# A nanobody against the helical face of a DUF4327 protein

The target, a DUF4327 domain-containing protein from Cyanophyceae: MISTASSKRYSLKSIQEEAHSLVEIGLITVDQPLRILFEYMPAKQWHRIEWELEKNDFLLRDRIIDLIGKLEWEDD

The starting binder, a 116-residue nanobody (VHH): QLQLVESGGGLVQAGGSLRLSCTASGSIIAAGWFRQGPGKEREFVAYISFIFGLTYYADSVKGRFTISRDNAKNTLYLQMNSLKSEDTAVYYCAAFSSTGDRRAVWGKGTRVTVSS

Predicted structure:
């Protein structure tokens, strides 16, 4: 059984924070589809991450800007 | 505010090894190493996510460099093996905090020179 700590690790907020970090460091751009995130996440967890995104009304074809825009995002 | 201090740079012969350190003054969720060689633009070297535990490397360093961390010391490392003259650069660490600014914080850099 997966522990509660593992569930927190793959929360929407954690996914959003990771995506934001990847944009800031320049590995992905805000115009890329959410599917790009799987390049930076464990393959064993892709189903769990996709389910978390879908549960929160995000699709893999949506853009990174759509995902991280719910965090307070400023383009500067 | 988050501050980063790199160390471990120096002169090393080609084929040799060197370990860079980056100590953070606060909690971080992700970090990376970048480098800027003579006459070149700054380029990505390695990335580590503290949330997902994954590492990612530039193709030019895969199999030779390893990024890691020590939570107790709040420090990340870049182990550089099989060094080449092309690895000569100023190496910078960058890090992100989940509780701070949405911007990366950068260190001042540490110089690595690989002699042939």
């Amino acid at each position: 059984m997966i522990s509660t700590a593992s569930s927190k690790r793959y929360s929407l907020k954690s996914i959003q924070e990771e995506a934001h970090s990847l944009v800031e460091i320049g590995l992905i751009t805000v115009d890329q589809p959410l599917r790009i995130l799987f390049e930076y996440m464990p393959a064993k967890q892709w189903h769990r991450i996709e389910w978390e995104l879908e549960k929160n009304d995000f699709l893999l074809r949506d853009r990174i800007i759509d995902l991280i825009g719910k965090l307070e995002w400023e383009d500067d | 505010q988050l501050q980063l201090v790199e160390s471990g740079g120096g002169l090393v012969q080609a084929g040799g090894s060197l370990r860079l350190s980056c100590t953070a003054s606060g909690s971080i969720i992700a970090a990376g190493w970048f480098r800027q060689g003579p006459g070149k633009e700054r380029e990505f070297v390695a990335y580590i996510s503290f949330i997902f535990g994954l590492t990612y490397y530039a193709d030019s360093v895969k199999g030779r460099f390893t990024i890691s961390r020590d939570n107790a010391k709040n420090t990340l490392y870049l182990q550089m093996n099989s060094l080449k003259s092309e690895d000569t650069a100023v190496y910078y660490c960058a890090a992100f905090s989940s509780t701070g600014d949405r911007r990366a914080v950068w260190g001042k850099g540490t110089r690595v020179t690989v002699s042939s």

The site is mostly helical. Binder Y47 and S49 hydrogen-bond to target E18, while binder F34, F44, Y47 and F96 cover a hydrophobic patch made of target L22, I25 and L27. The binder's second binding loop, CDR2, lies against target Y10, S14, I15, Y40, M41 and P42.

Every structure and effect on binding described here is computed rather than measured. Each step is compared with the reference, the best design up to that point. Residues belong to the binder unless marked as the target's, and numbering is sequential along each chain, without an antibody scheme.

## CDR2 and the surrounding surface

What does G53D do in CDR2?

Result: Predicted binding is about the same, and the starting design remains the reference. G53 has no steady contact, whereas D53 forms a salt bridge with target R9. The cost of taking both charges out of water may cancel their attraction.

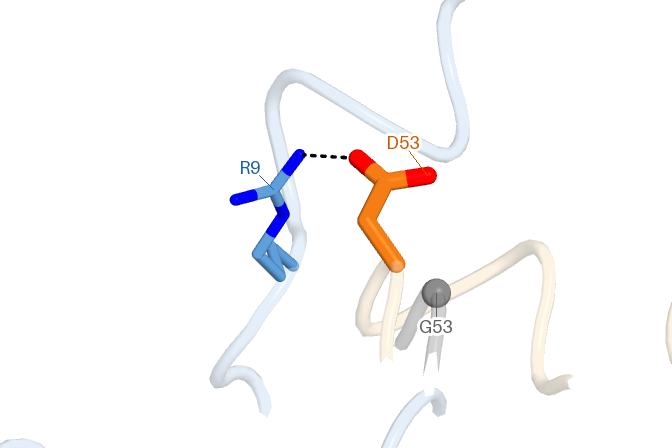
G53D beside target R9, with the old side chain gray, the new one orange and target residues blue. Throughout, dashed lines are the polar contacts of just the one model drawn; the text counts only contacts that most of the models share.

How does Y47F/R102S, in the framework and CDR3, fare?

Result: Predicted affinity falls, and the binder cannot be placed reliably. Phenylalanine lacks the hydroxyl that Y47 offers target E18, and serine is much shorter than R102, which lies against target H20, E72, W73 and E74. Either loss could be responsible.

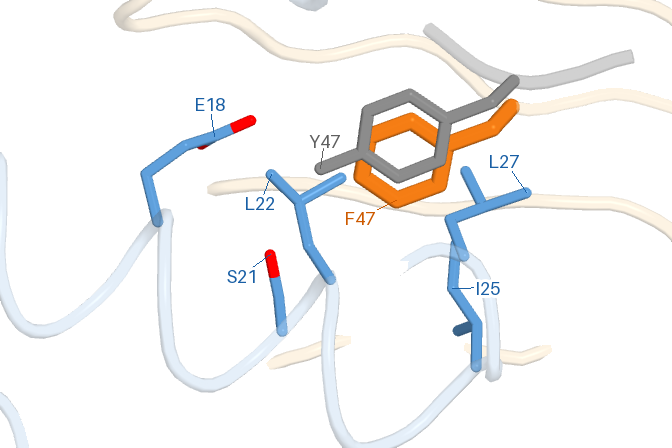
Y47F with target E18, L22, I25 and L27.

What follows from A30T/F52M, in CDR1 and CDR2?

Result: Predicted binding is stronger, and both changes enter the reference. A30 only grazes target S21, but T30 rests against it and hydrogen-bonds to it. M52 keeps contact with target Y10, I15, E18 and M41, trades target P42 for S14 and I49, and adds a backbone hydrogen bond to target E18. I51 and L54 also gain contacts, suggesting that flexible methionine lets the loop settle closer, though this step alone cannot divide the credit.

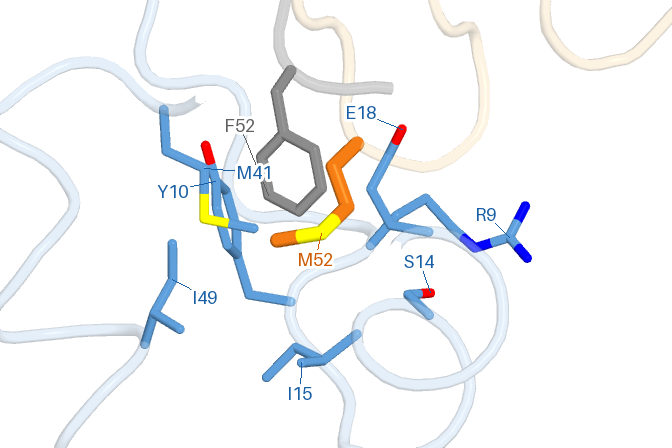
F52M among target Y10, S14, I15, E18, M41 and I49.

What if M52F restores the ring while T30 stays?

Result: Predicted affinity falls sharply. F52 loses target S14 and I49 and the backbone bond to target E18, which L54 also stops touching. This isolates methionine's contribution: its pliable, nonpolar chain probably fits better than a rigid ring.

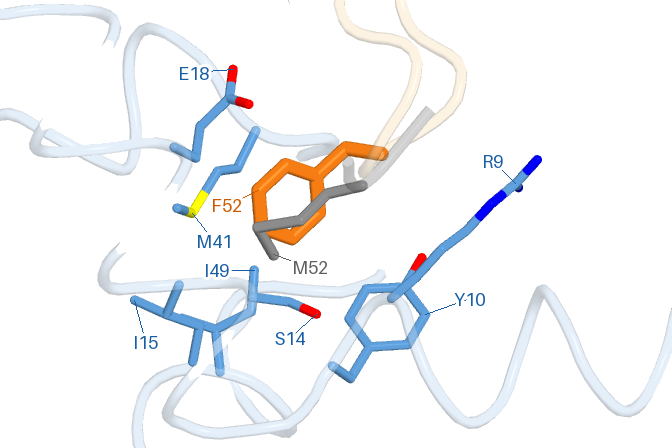
M52F with target Y10, S14, E18 and I49.

How does the model respond to T30L?

Result: The design is far less likely to bind, by the model. No dependable pose emerges, so the new contacts are unknown. Leucine cannot reproduce threonine's side-chain hydrogen bonding with target S21, and it may also be too bulky here.

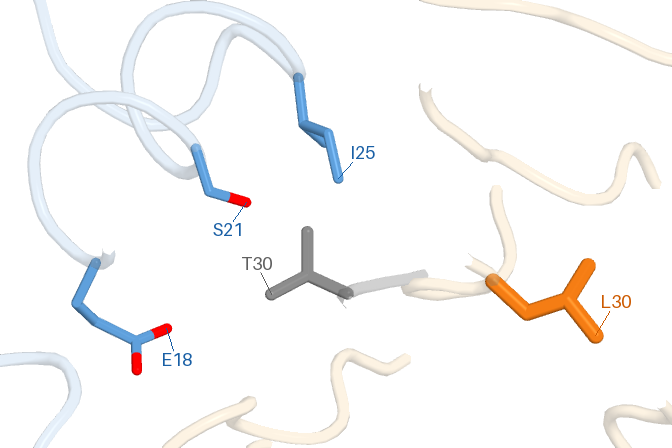
T30L laid onto the earlier design's pose, near target E18, S21 and I25.

What does M52F/L54S do within CDR2?

Result: Predicted binding is weaker. F52 again lacks target S14 and I49, and its backbone bonds to target R9 instead of E18. S54 gives up leucine's contact with target E18 and hydrogen-bonds to the backbone of target Y40, while I51 loses target E17 and E18. The new bonds apparently do not repay the loop's altered seating.

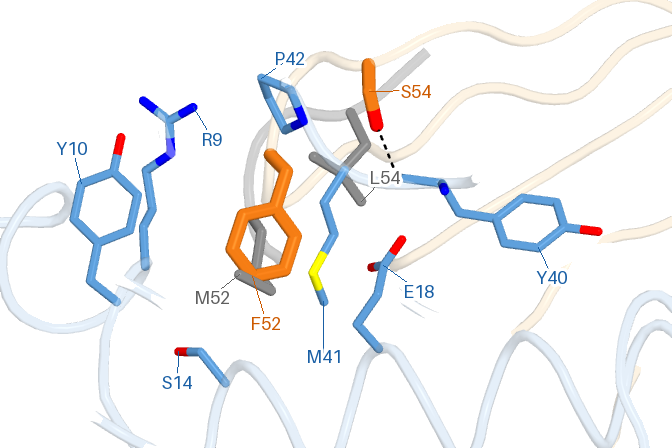
M52F/L54S with target R9, E18, Y40, M41 and P42.

What happens with I51L/L54F in the same loop?

Result: Predicted affinity drops. I51 touches target S14, E17 and E18, but L51 keeps only the first, and F54 exchanges target E18 for P42. The unchanged M52 loses target I15 and I49 and its backbone bond, so the shape of its neighbours seems to govern its fit. A new salt bridge from R102 to target E17 does not make up the difference.

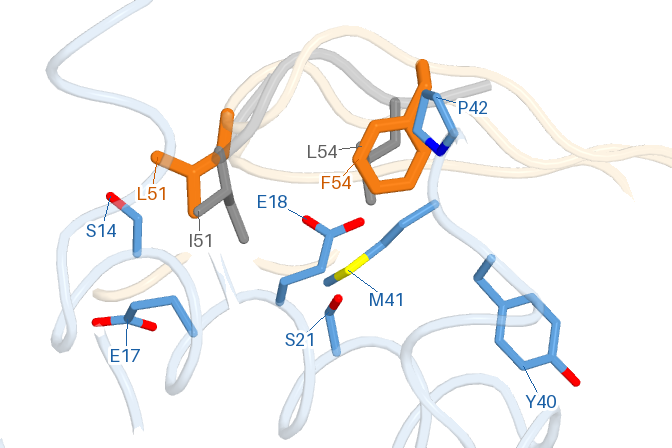
I51L/L54F beside target S14, E17, E18, M41 and P42.

## The framework tyrosine, CDR3 and CDR2

What is the effect of Y47L/R102Y?

Result: Predicted binding is much weaker, with no trustworthy pose. In the reference, Y47 hydrogen-bonds to target E18 and S21 and covers the hydrophobic patch, while R102 makes only glancing contacts. Losing Y47 is the likelier cause, but the changes are not separated.

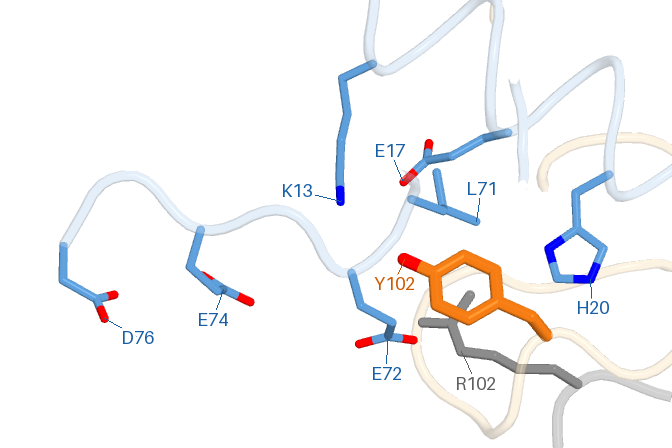
R102Y near target E17, H20, E72 and E74.

What does Y47K do on its own?

Result: Predicted affinity falls steeply, and the binder's placement becomes uncertain. Lysine could in principle pair with target E18, but it removes the ring that covers target L22, I25 and L27. A complementary charge appears to be no substitute for tyrosine's ring and hydroxyl together.

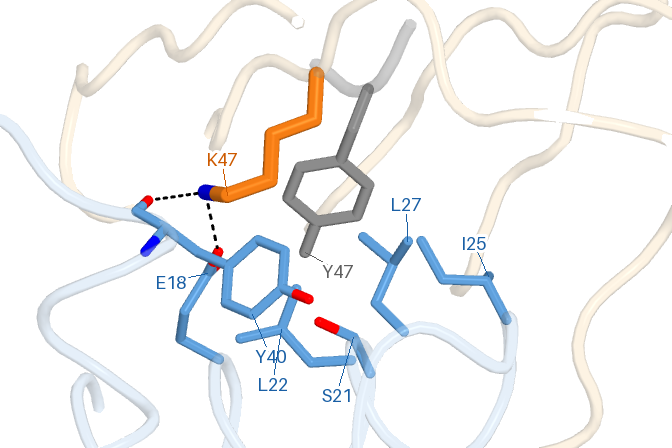
Y47K with target E18, S21, L22, I25 and L27.

How does R103W in CDR3 compare?

Result: By the model, binding is far less likely. R103 only brushes target E24, and the variant has no reliable pose, so the contacts do not explain a loss this large.

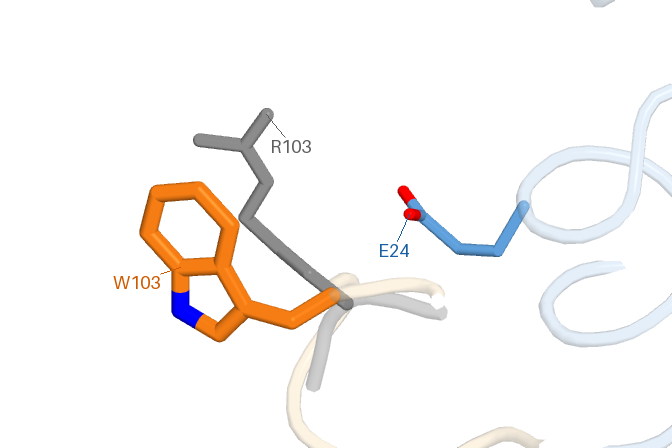
R103W laid onto the earlier design's pose, beside target E24.

Where does I51T in CDR2 lead?

Result: Predicted binding weakens. I51 lies along target S14, E17 and E18, whereas T51 only skims target K8 and S14. M52 loses target I49 and its backbone bond to target E18, and L54 parts from that glutamate too. Threonine branches like isoleucine but is smaller and polar, and probably supports the loop less well.

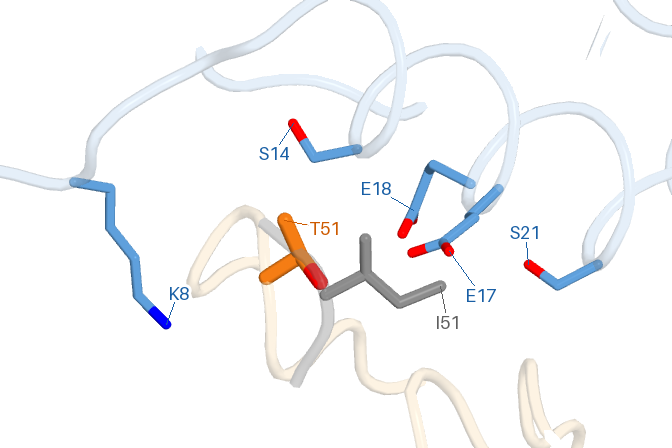
I51T near target K8, S14, E17 and E18.

What comes of I51R/A104N, in CDR2 and CDR3?

Result: There is a large fall in predicted affinity, and the complex cannot be modelled with confidence. In the reference, I51 rests on the target helix and A104 touches target I25. Both changes put larger, polar groups in place of nonpolar ones, and either could disrupt the packing.

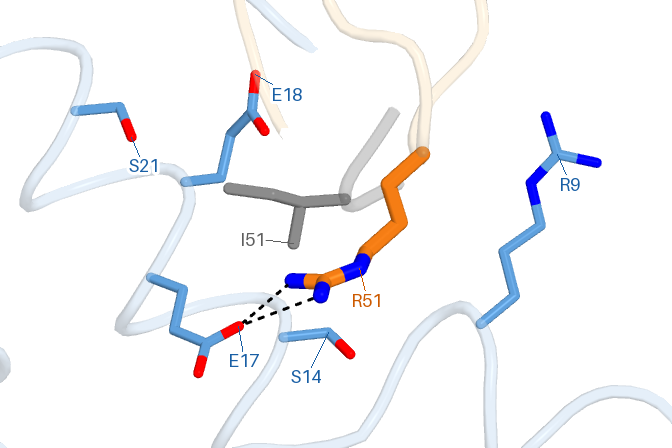
I51R near target S14, E17 and E18.

How does the design fare with Y47H/R102Y?

Result: It is much less likely to bind, by the model, and has no dependable pose. Histidine keeps a ring but is shorter and more polar than tyrosine, so it may be unable to reach target E18 while covering the hydrophobic patch. R102Y could also contribute.

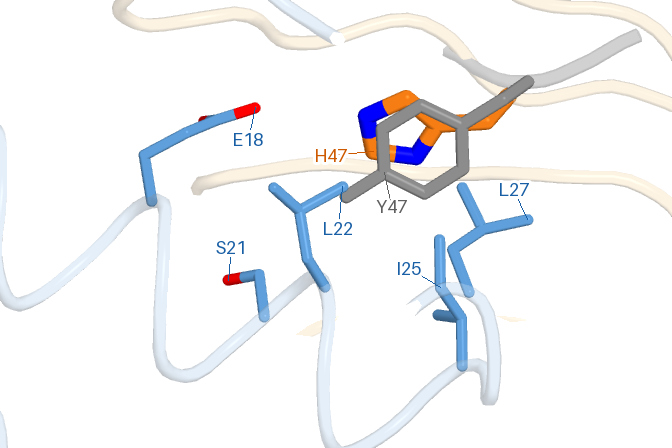
Y47H with target E18, S21, L22, I25 and L27.

What does M52Q/L54W do to CDR2?

Result: Predicted affinity falls. Glutamine is about as long as methionine but polar, and Q52 has only faint contact with target K8, Y10 and E18. W54 spreads over target M41, P42, Q45 and I49, while I51 loses target E17. The broad ring apparently cannot make up for the lost methionine packing, though neither change is tested alone.

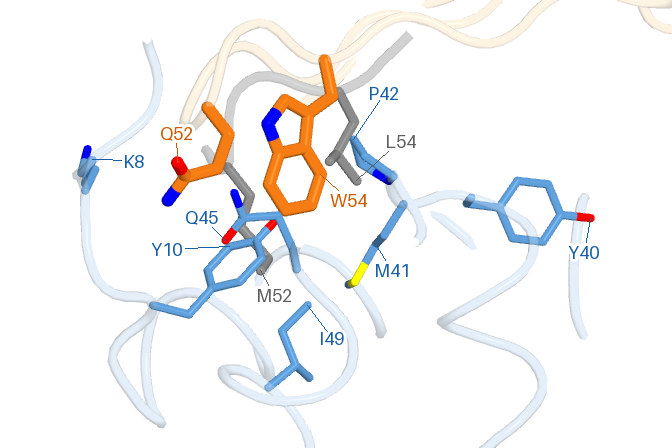
M52Q/L54W with target Y10, M41, P42, Q45 and I49.

## The base of CDR3 and the binding loops

What is the effect of F96V at the base of CDR3?

Result: Predicted affinity rises sharply, and V96 joins T30 and M52 in the reference. F96 lies against target H20, S21 and E24, all polar, whereas V96 touches only the hydrophobic target I25. The smaller side chain probably relieves crowding against the helix while finding a better-matched partner.

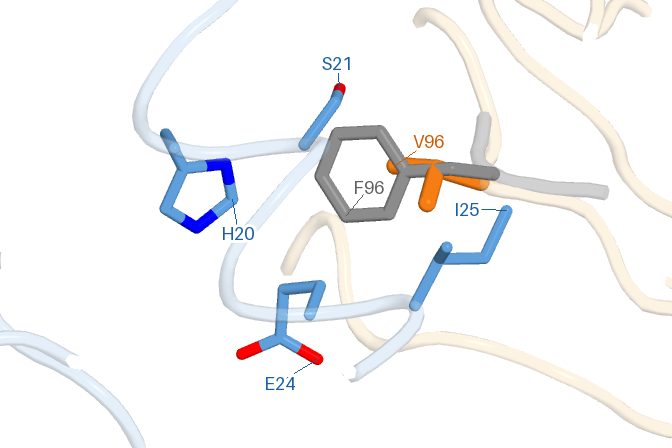
F96V beside target H20, S21, E24 and I25.

What happens with M52W/R103D, in CDR2 and CDR3?

Result: Predicted binding is far weaker. W52 keeps most of methionine's partners and hydrogen-bonds to target S14, but loses the backbone bond to target E18. T30 also loses its bond to target S21, and L54 its contact with target E18. D103 puts a negative charge close to target E24, so both bulk and repulsion are plausible causes.

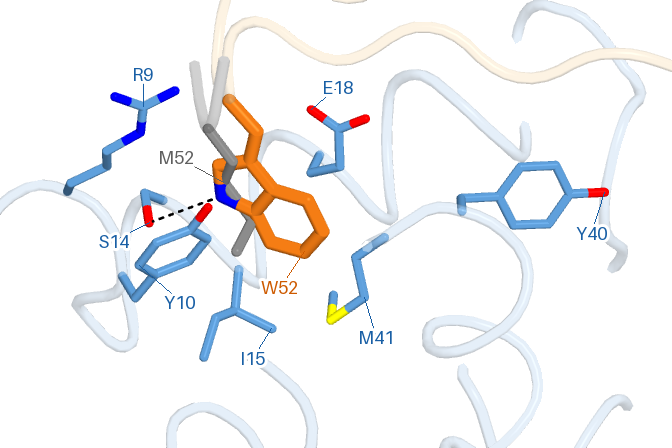
M52W among target Y10, S14, I15, E18 and M41.

How does G32Y/R103E, just past CDR1 and in CDR3, compare?

Result: The model rates binding as less likely. G32 hardly reaches target I25, while Y32 covers target I25 and L27. Y47 loses those same residues and engages target Y40, and Y56 gains a hydrogen bond to the backbone of target E39. The new ring may be displacing Y47 from the patch. E103, like R103, only brushes target E24, but its reversed charge could also matter.

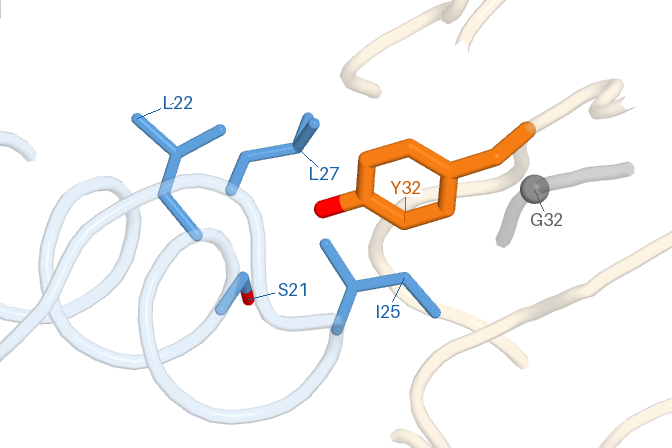
G32Y with target S21, L22, I25 and L27.

What follows from M52F/R102Y?

Result: Predicted affinity falls a long way. F52 once more lacks target S14 and I49 and the backbone bond to target E18, and L54 loses that glutamate too. Y102 trades arginine's contact with target W73 for packing and a backbone hydrogen bond at target H20. The earlier result for M52F alone suggests it could account for much of the loss.

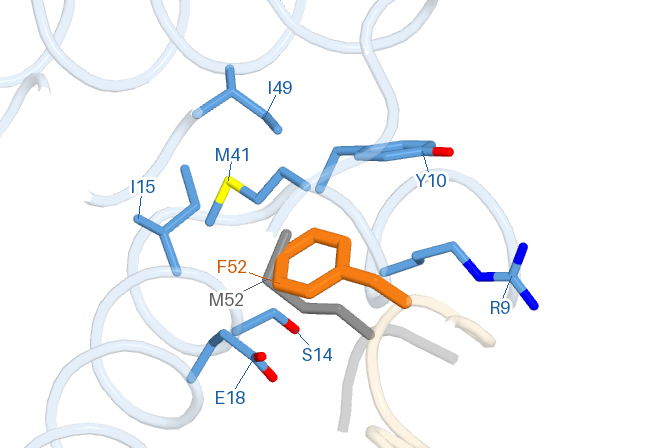
M52F with target R9, Y10, I15, E18 and M41.

## The whole interface

The best design carries A30T/F52M/F96V, and its predicted binding is far stronger than that of the start, with a confidently modelled interface.

Its sequence: QLQLVESGGGLVQAGGSLRLSCTASGSIITAGWFRQGPGKEREFVAYISFIMGLTYYADSVKGRFTISRDNAKNTLYLQMNSLKSEDTAVYYCAAVSSTGDRRAVWGKGTRVTVSS

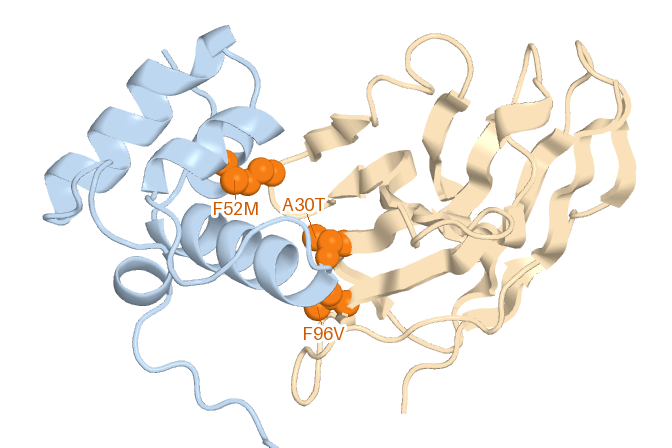
The final complex, with the target pale blue, the binder pale orange and the side chains of A30T/F52M/F96V as orange spheres.

The predictions favor a binder that surrounds target E18 with hydrogen bonds, from Y47, S49 and the backbone of M52, and covers the nearby hydrophobic patch with F34, F44, Y47 and V96. Position 47 does best with tyrosine, which serves both roles, and position 96 with compact valine in place of a ring. In CDR2 they favor flexible, nonpolar methionine at 52, supported by isoleucine at 51 and leucine at 54. Position 30 suits a small hydrogen-bonding residue facing target S21.

They argue against rings at 52, leucine at 30, polar replacements for I51 and tryptophan in place of R103. Bulk at 32 or 54 and a negative charge at 103 also look unfavorable, though that evidence comes from paired changes. An added salt bridge or a broader contact is no guarantee of stronger predicted binding, especially when it comes with lost contacts around target E18.